Substitutions in an antibody Fv directed at ribosome-binding factor A

The target was ribosome-binding factor A: MRRVDEAVREVLGDAVAKDLKDPRVGFVTVTEVRTSPDLRHARVYISVFGTDQERADTLAGLSSAHGILQARVARELRLKRTPTLEFALDDTAQRAARLEALIEEVTEDGA

The starting Fv, with its heavy chain (HC) and light chain (LC) each numbered sequentially: VH: QVQLVQSGAEVKKPGASVKVSCKAFGYTFTYHMLHWVRQAPGQGLEWVGWIMPKYGYTNYAQKFQGRVTMTRDTSISTAYMELSRLRSDDTAVYYCARQLRDGYALDIWGQGTMVTVSS VL: DIQMTQSPSSVSASVGDRVTIACRASESIDNLLNWYQQRPGKAPQLLIYAADDLHSGVPSRFSGSGSGTDFTLTINSLQPEDFATYYCQQYFGEDYTFGGGTKLEIK

This is the structural model for those sequences.
Amino acid sequence: MRRVDEAVREVLGDAVAKDLKDPRVGFVTVTEVRTSPDLRHARVYISVFGTDQERADTLAGLSSAHGILQARVARELRLKRTPTLEFALDDTAQRAARLEALIEEVTEDGA
Amino acid sequence: QVQLVQSGAEVKKPGASVKVSCKAFGYTFTYHMLHWVRQAPGQGLEWVGWIMPKYGYTNYAQKFQGRVTMTRDTSISTAYMELSRLRSDDTAVYYCARQLRDGYALDIWGQGTMVTVSS
Amino acid sequence: DIQMTQSPSSVSASVGDRVTIACRASESIDNLLNWYQQRPGKAPQLLIYAADDLHSGVPSRFSGSGSGTDFTLTINSLQPEDFATYYCQQYFGEDYTFGGGTKLEIK
């Protein structure tokens, strides 16, 4: 994990928790940030508690606020050039659940 | 050959609605946001809104809120824009445009659909 | 809603000239600005994103600069194919507004 990725993640985690007033943004955690090698782009992964609709609403709200959040990152980290932020849903919990189901299926068949 | 192919020209009367389609070829439709932009004859570009094809979520320019509806059918990689309560000043070419996956710029544009509103 | 003002509205220049087109935002948009070229009868094409990043395949005679509220597009050594209208677009706000355009006419 690169130091820039972690620094951006911490600033965004705080900003999303404290500064956004958009009613579309639900209970969200910034789980991972992946910055491009040239530091011009950052993919921001989020985990959202709730329904599929609440996840979609939160993604739309954060995506609509990307400019304000980028400005916050620029100020906090004093970057001369701040990466453009693009938000994506983190499906790690869904992937883990699918893997567990596949393992159970294989074990049941093999037994 | 990445491309967006739009439906044909439309002529409508004031008060009617129009629905323009935009079919994506050569890329994974759900990986890119899609925007609609219009241009009245002899005028500049005007942003109408975007749709997230994967989820169907939309964001409309304030000017069009309440009159525009954007939808999609992911099974045929096609997006739609419907504009209701048409007025003569809605006469324009309507473009669909693909957003870059890693940014907010519009890198692939459809050929445009002329919508004419006249009595 | 963030307003984008382009100037001049039109400019005439000769092949080989250097042309500068300005775009001003009504409030700070950091570097979240795109430039597009639209040739007559064609759909727009992306030139520059993030104020100064050249899109793939765009000739190096095009450059962008600026941050905050004031931005410029510069064309060095103008070519006949550069006859077009140029638009800036901000993507900082929720509405992704365009400037009014600058029509470049070749003398």

All structures and binding effects described here were computed rather than measured, and would need experimental confirmation.

Mutant 1. HC M52I exchanged a flexible methionine in CDR-H2 for a branched isoleucine. The starting design, which served as the parent, could not be placed reliably on the target, so M52 had no assignable contacts. Our calculations indicated that the substitution disfavored complex formation. The mutant's placement was also uncertain, leaving the decline unexplained, and M52 was retained.

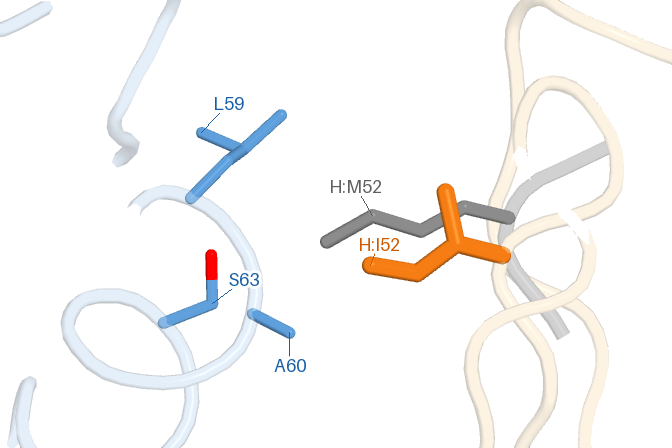
HC M52I near target L59, A60 and S63, with the old side chain in gray, the new one in orange and target residues in blue. Each close-up shows one of several predicted models, with close polar atoms joined by dashes; the description keeps to bonds found in a majority of the models.

Mutant 2. HC Y57V replaced a CDR-H2 tyrosine, whose contacts were likewise undefined, with valine. The mutant was predicted to be a far better binder and became the parent. The complex now had a well-defined arrangement, with HC V57 resting against target helix residues A56, L59 and A60. This nonpolar patch probably accommodated a compact hydrophobic side chain more readily than a bulky ring.

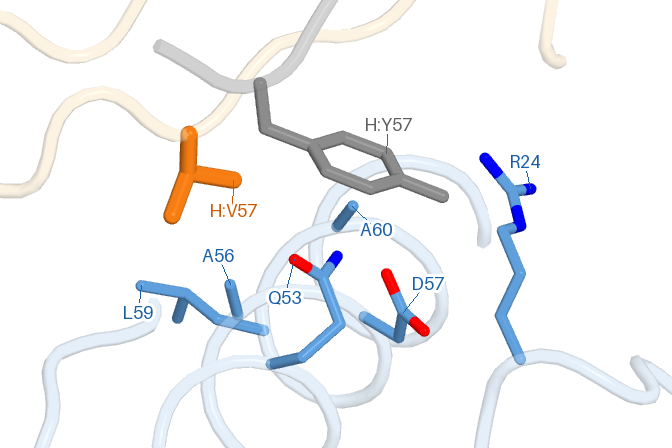
HC Y57V with target R24, Q53, A56, D57, L59 and A60.

Mutant 3. HC Y55I altered a CDR-H2 tyrosine that lay against target L59 and L89 and hydrogen-bonded to the L89 backbone. The substitution was notable for severely impairing predicted binding and was dropped. HC I55 touched only target A56, and a new salt bridge between LC D52 and target R81 did not compensate. Although hydrophobic, isoleucine has no hydroxyl for the hydrogen bond and presumably lacked the reach to span both leucines.

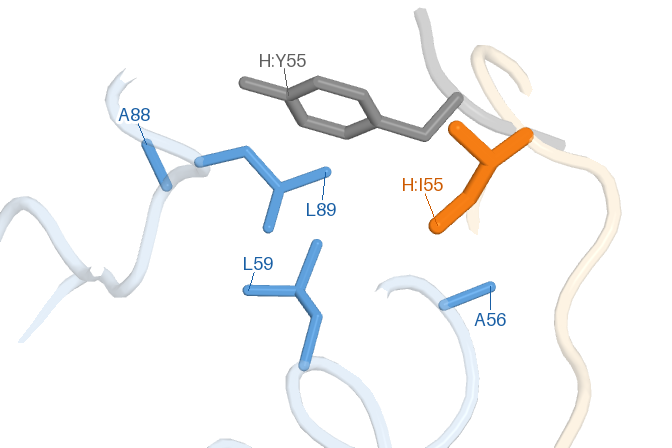
HC Y55I with target A56, L59, A88 and L89.

Mutant 4. HC Y55A reduced the same tyrosine, the partner of target L59 and L89, to a methyl side chain. The Fv bearing it underperformed the parent in the predictions, and Y55 was kept. HC A55 made no persistent target contact, although LC D52 again paired with target R81. Loss of the ring and its hydrogen bond plausibly accounted for both results at this position, but the contacts did not explain why alanine cost less than isoleucine.

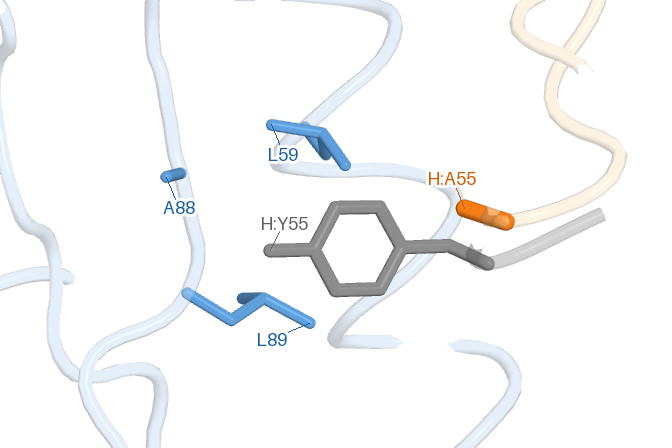
HC Y55A with target L59, A88 and L89.

Mutant 5. LC L32Y enlarged a CDR-L1 leucine that grazed target H66, G67 and Q70. For this substitution, predicted binding became much worse, and L32 was retained. No dependable arrangement of the complex emerged, so new contacts could not be assigned. One possibility was that leucine, despite its light contact, sat too near the target helix to leave room for tyrosine.

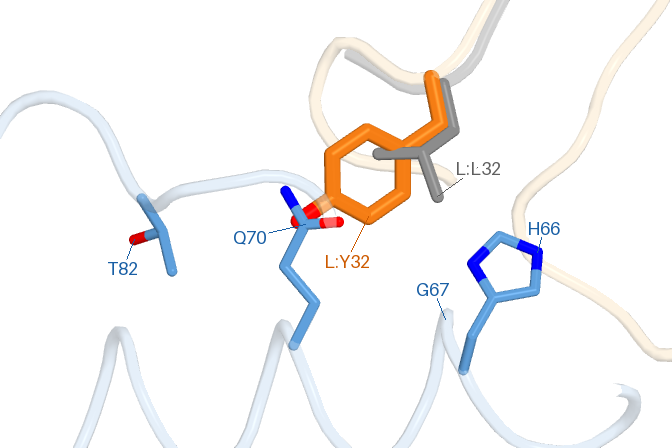
LC L32Y, overlaid on the parent's pose, with target H66, G67, Q70 and T82.

Mutant 6. HC Y104K replaced a CDR-H3 tyrosine that packed against target H66, T84 and L85 and hydrogen-bonded to the L85 backbone. With lysine in place, modelled binding was far weaker than for the parent, which was kept. The mutant could not be positioned with confidence. A flexible, charged side chain was probably a poor replacement for a flat ring lying between a target helix and strand.

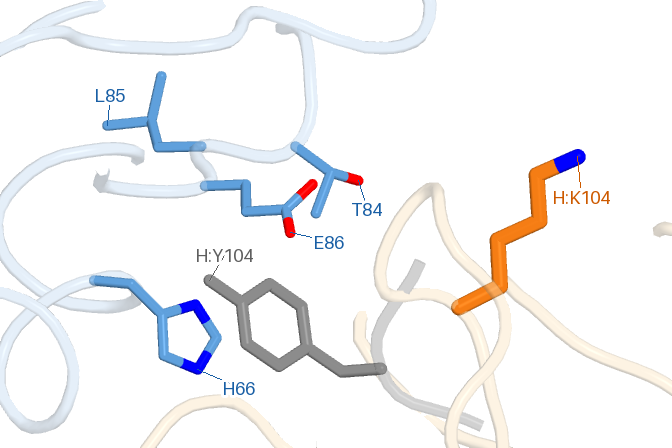
HC Y104K, overlaid on the parent's pose, with target H66, T84, L85 and E86.

Mutant 7. HC Y104T put threonine in place of the same tyrosine, which contacted target H66, T84 and L85. The calculations indicated that this strongly disfavored complex formation, so Y104 remained. The binding geometry was again unresolved. Threonine has a hydroxyl but holds it close to the main chain, so the two mutants together suggested that the site needed tyrosine's aromatic surface, its reach to the target backbone, or both.

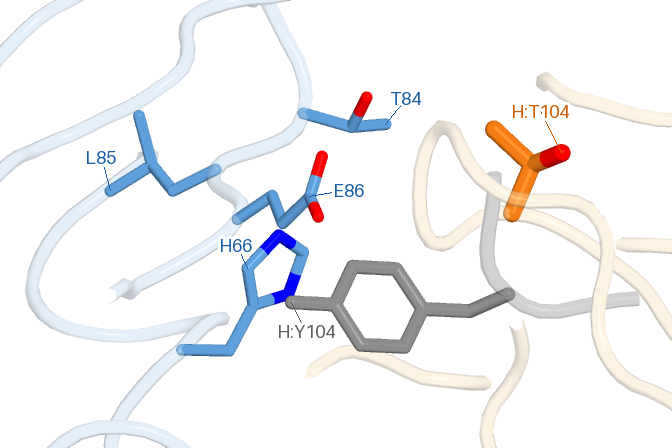
HC Y104T with target H66, T84, L85 and E86.

Mutant 8. LC F92T changed a CDR-L3 phenylalanine that covered target helix residues G67, I68 and A71. The predictions classed the mutant as a much poorer binder, and it was set aside. LC T92 formed a backbone-to-backbone hydrogen bond with target G67, and LC E94 gained another with target S64, while LC Y96 lost its hydrogen bond to target H66. The new bonds apparently could not offset this loss and the removal of a ring from the shallow surface that glycine and alanine leave on a helix.

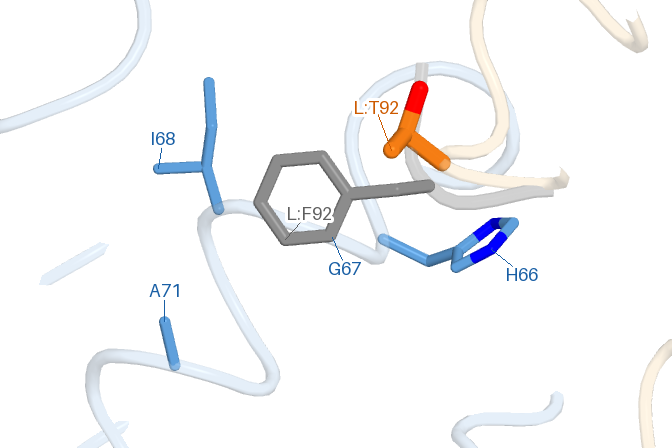
LC F92T with target H66, G67, I68 and A71.

Mutant 9. HC V57F introduced phenylalanine where valine contacted target A56, L59 and A60. The substitution was informative because it sharply impaired computed binding, and V57 was retained. The complex no longer had a reliable geometry, as had been the case with tyrosine here. Since phenylalanine lacks tyrosine's hydroxyl, ring bulk was the likelier problem for both.

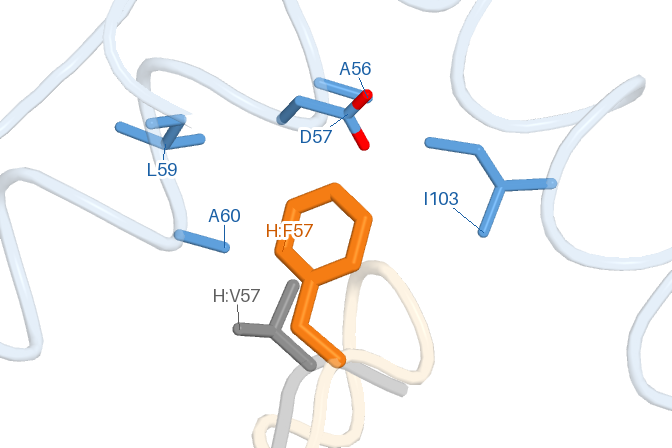
HC V57F with target A56, D57, L59, A60 and I103.

Mutant 10. HC D102G removed a CDR-H3 aspartate side chain that rested on target H41. The Fv bearing it was predicted to outperform the parent, and HC Y57V + D102G was carried forward as the new parent. HC G102 made only glancing contacts with target R40, H41, T84 and E86, which did not by themselves explain the gain. Glycine may have relieved repulsion from target E86, avoided the cost of partly burying a charge, or let the loop adopt a more favorable shape.

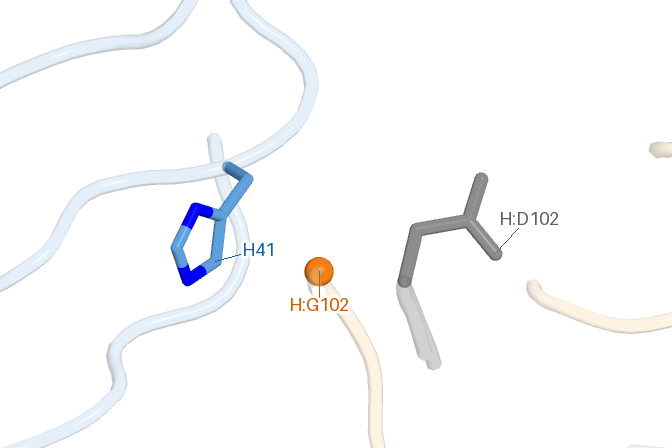
HC D102G with target H41.

Mutant 11. HC T58L placed leucine at a CDR-H2 position where threonine only brushed target A60. In this case, predicted binding stayed about where it was, and the parent was unchanged. HC L58 had the same marginal contact with target A60, suggesting that little of its added hydrophobic surface was buried against the target.

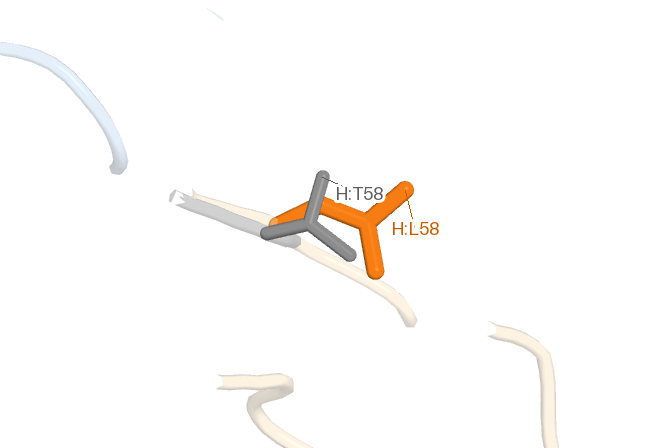
HC T58L, with no target residue near enough to be shown.

Mutant 12. HC Y31N substituted asparagine for a CDR-H1 tyrosine that had no persistent target contact. With asparagine in place, computed binding was about the same as for the parent, and the substitution was not adopted. HC N31 also made no lasting contact. Unlike HC Y55 and Y104, this tyrosine appeared to lie outside the working interface.

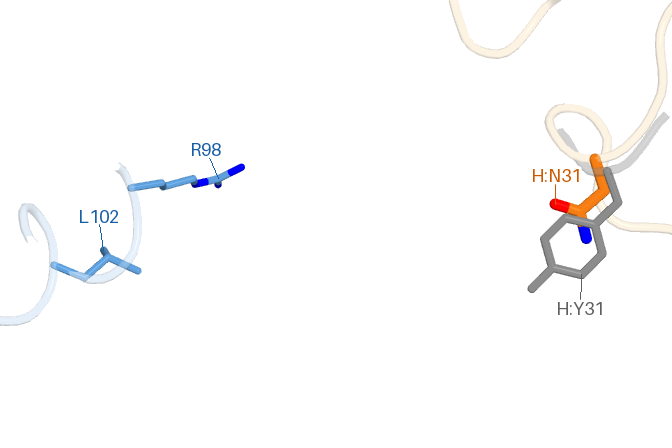
HC Y31N with target R98 and L102.

Mutant 13. HC T58F exchanged the threonine bordering target A60 for an aromatic residue. Our calculations indicated that it was essentially neutral toward complex formation, and T58 was kept. HC F58 lightly touched target R24 and A60, while HC R101 gained a salt bridge with target E86 without evident net benefit. The tolerance of threonine, leucine and phenylalanine was consistent with a position on the rim of the interface.

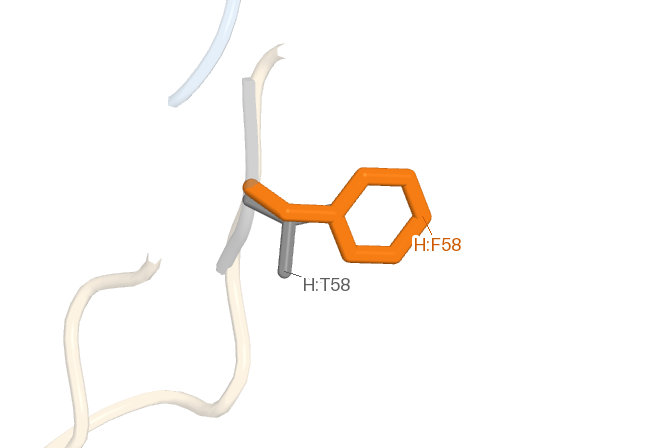
HC T58F, with no target residue near enough to be shown.

Mutant 14. HC R101E reversed the charge of a CDR-H3 arginine that sat close to the similarly positive target R43. The change was predicted to be about neutral for binding and was not carried forward. HC E101 formed a salt bridge with target R43, so the contacts alone did not explain the lack of improvement. Screening by water, or the negative charge of nearby target E86, may have limited the benefit.

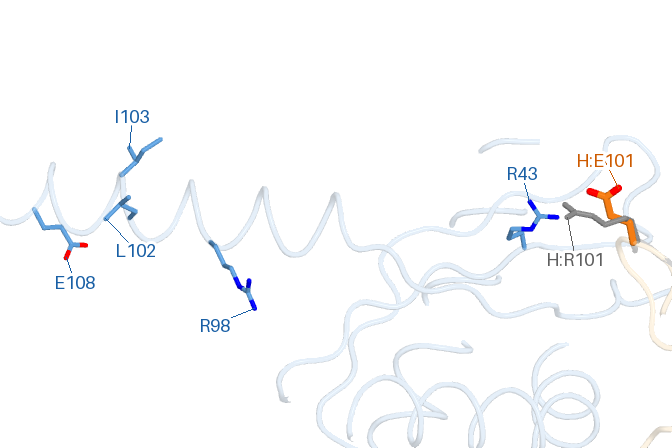
HC R101E with target R43, R98, L102, I103 and E108.

Mutant 15. HC V57D introduced aspartate for the valine that, in the current parent, lay against target A56 and A60. The substitution merited attention because it greatly impaired predicted binding, and V57 was again retained. No trustworthy placement of the mutant was obtained. Aspartate is close to valine in size, so the likely cause was the cost of stripping water from a carboxylate against a nonpolar surface. Together with the aromatic variants, this implied a need for both compactness and hydrophobicity.

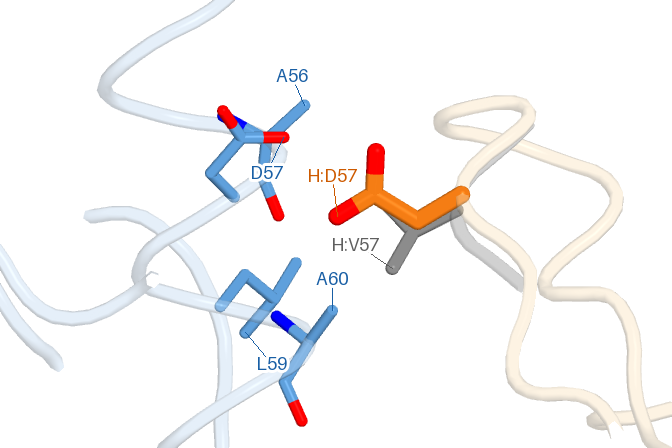
HC V57D, overlaid on the parent's pose, with target A56, D57, L59 and A60.

Mutant 16. HC L100N replaced a CDR-H3 leucine that made slight contact with target E86. The Fv bearing it performed like the parent in the calculations, and L100 was kept. HC N100 had no consistent target contact, suggesting that the leucine's marginal interaction had contributed little.

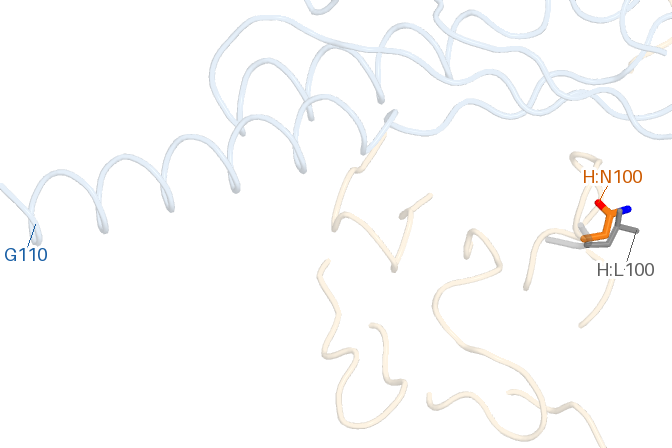
HC L100N with target G110.

The best design overall was HC Y57V + D102G, which was predicted to bind far better than the starting Fv and had a confidently modelled interface.

Its sequence was: VH: QVQLVQSGAEVKKPGASVKVSCKAFGYTFTYHMLHWVRQAPGQGLEWVGWIMPKYGVTNYAQKFQGRVTMTRDTSISTAYMELSRLRSDDTAVYYCARQLRGGYALDIWGQGTMVTVSS VL: DIQMTQSPSSVSASVGDRVTIACRASESIDNLLNWYQQRPGKAPQLLIYAADDLHSGVPSRFSGSGSGTDFTLTINSLQPEDFATYYCQQYFGEDYTFGGGTKLEIK

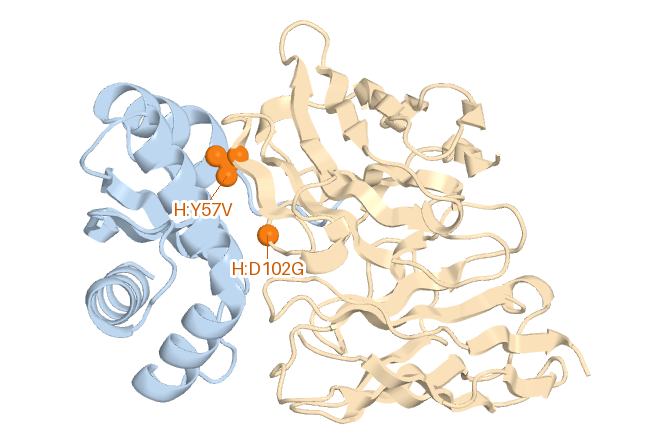
The whole final complex, with the target in pale blue, the Fv in pale orange and the substitutions HC Y57V + D102G as orange spheres.

Overall, the predictions favored aromatic side chains at three positions. HC Y55 spanned target L59 and L89, HC Y104 lay against target H66, T84, L85 and E86, and each also hydrogen-bonded to the backbone of a target strand. LC F92 covered the target helix at G67, I68 and A71. Alongside these, the predictions favored a compact hydrophobic residue at HC 57, facing target A56 and A60, and glycine over aspartate at HC 102.

Other modelled contacts surrounded these positions. HC W50 rested on target S63 and HC M52 on target L59, while LC Y91 and Y96 hydrogen-bonded to target H66. Acidic residues met the target's arginines, with LC D52 pairing with R81, LC D53 with R40 and R81, and LC E94 with R24, although E94 also lay near the negative target D22. Of these Fv residues only HC M52 was varied, in the starting design, where methionine was preferred to isoleucine.

Substitutions at HC 31, 58, 100 and 101 made little computed difference, even when they added a salt bridge. The predictions thus favored a binder that kept the rings at HC 55, HC 104 and LC 92, carried valine at HC 57 and glycine at HC 102, and avoided aromatic bulk or negative charge at HC 57 and tyrosine at LC 32.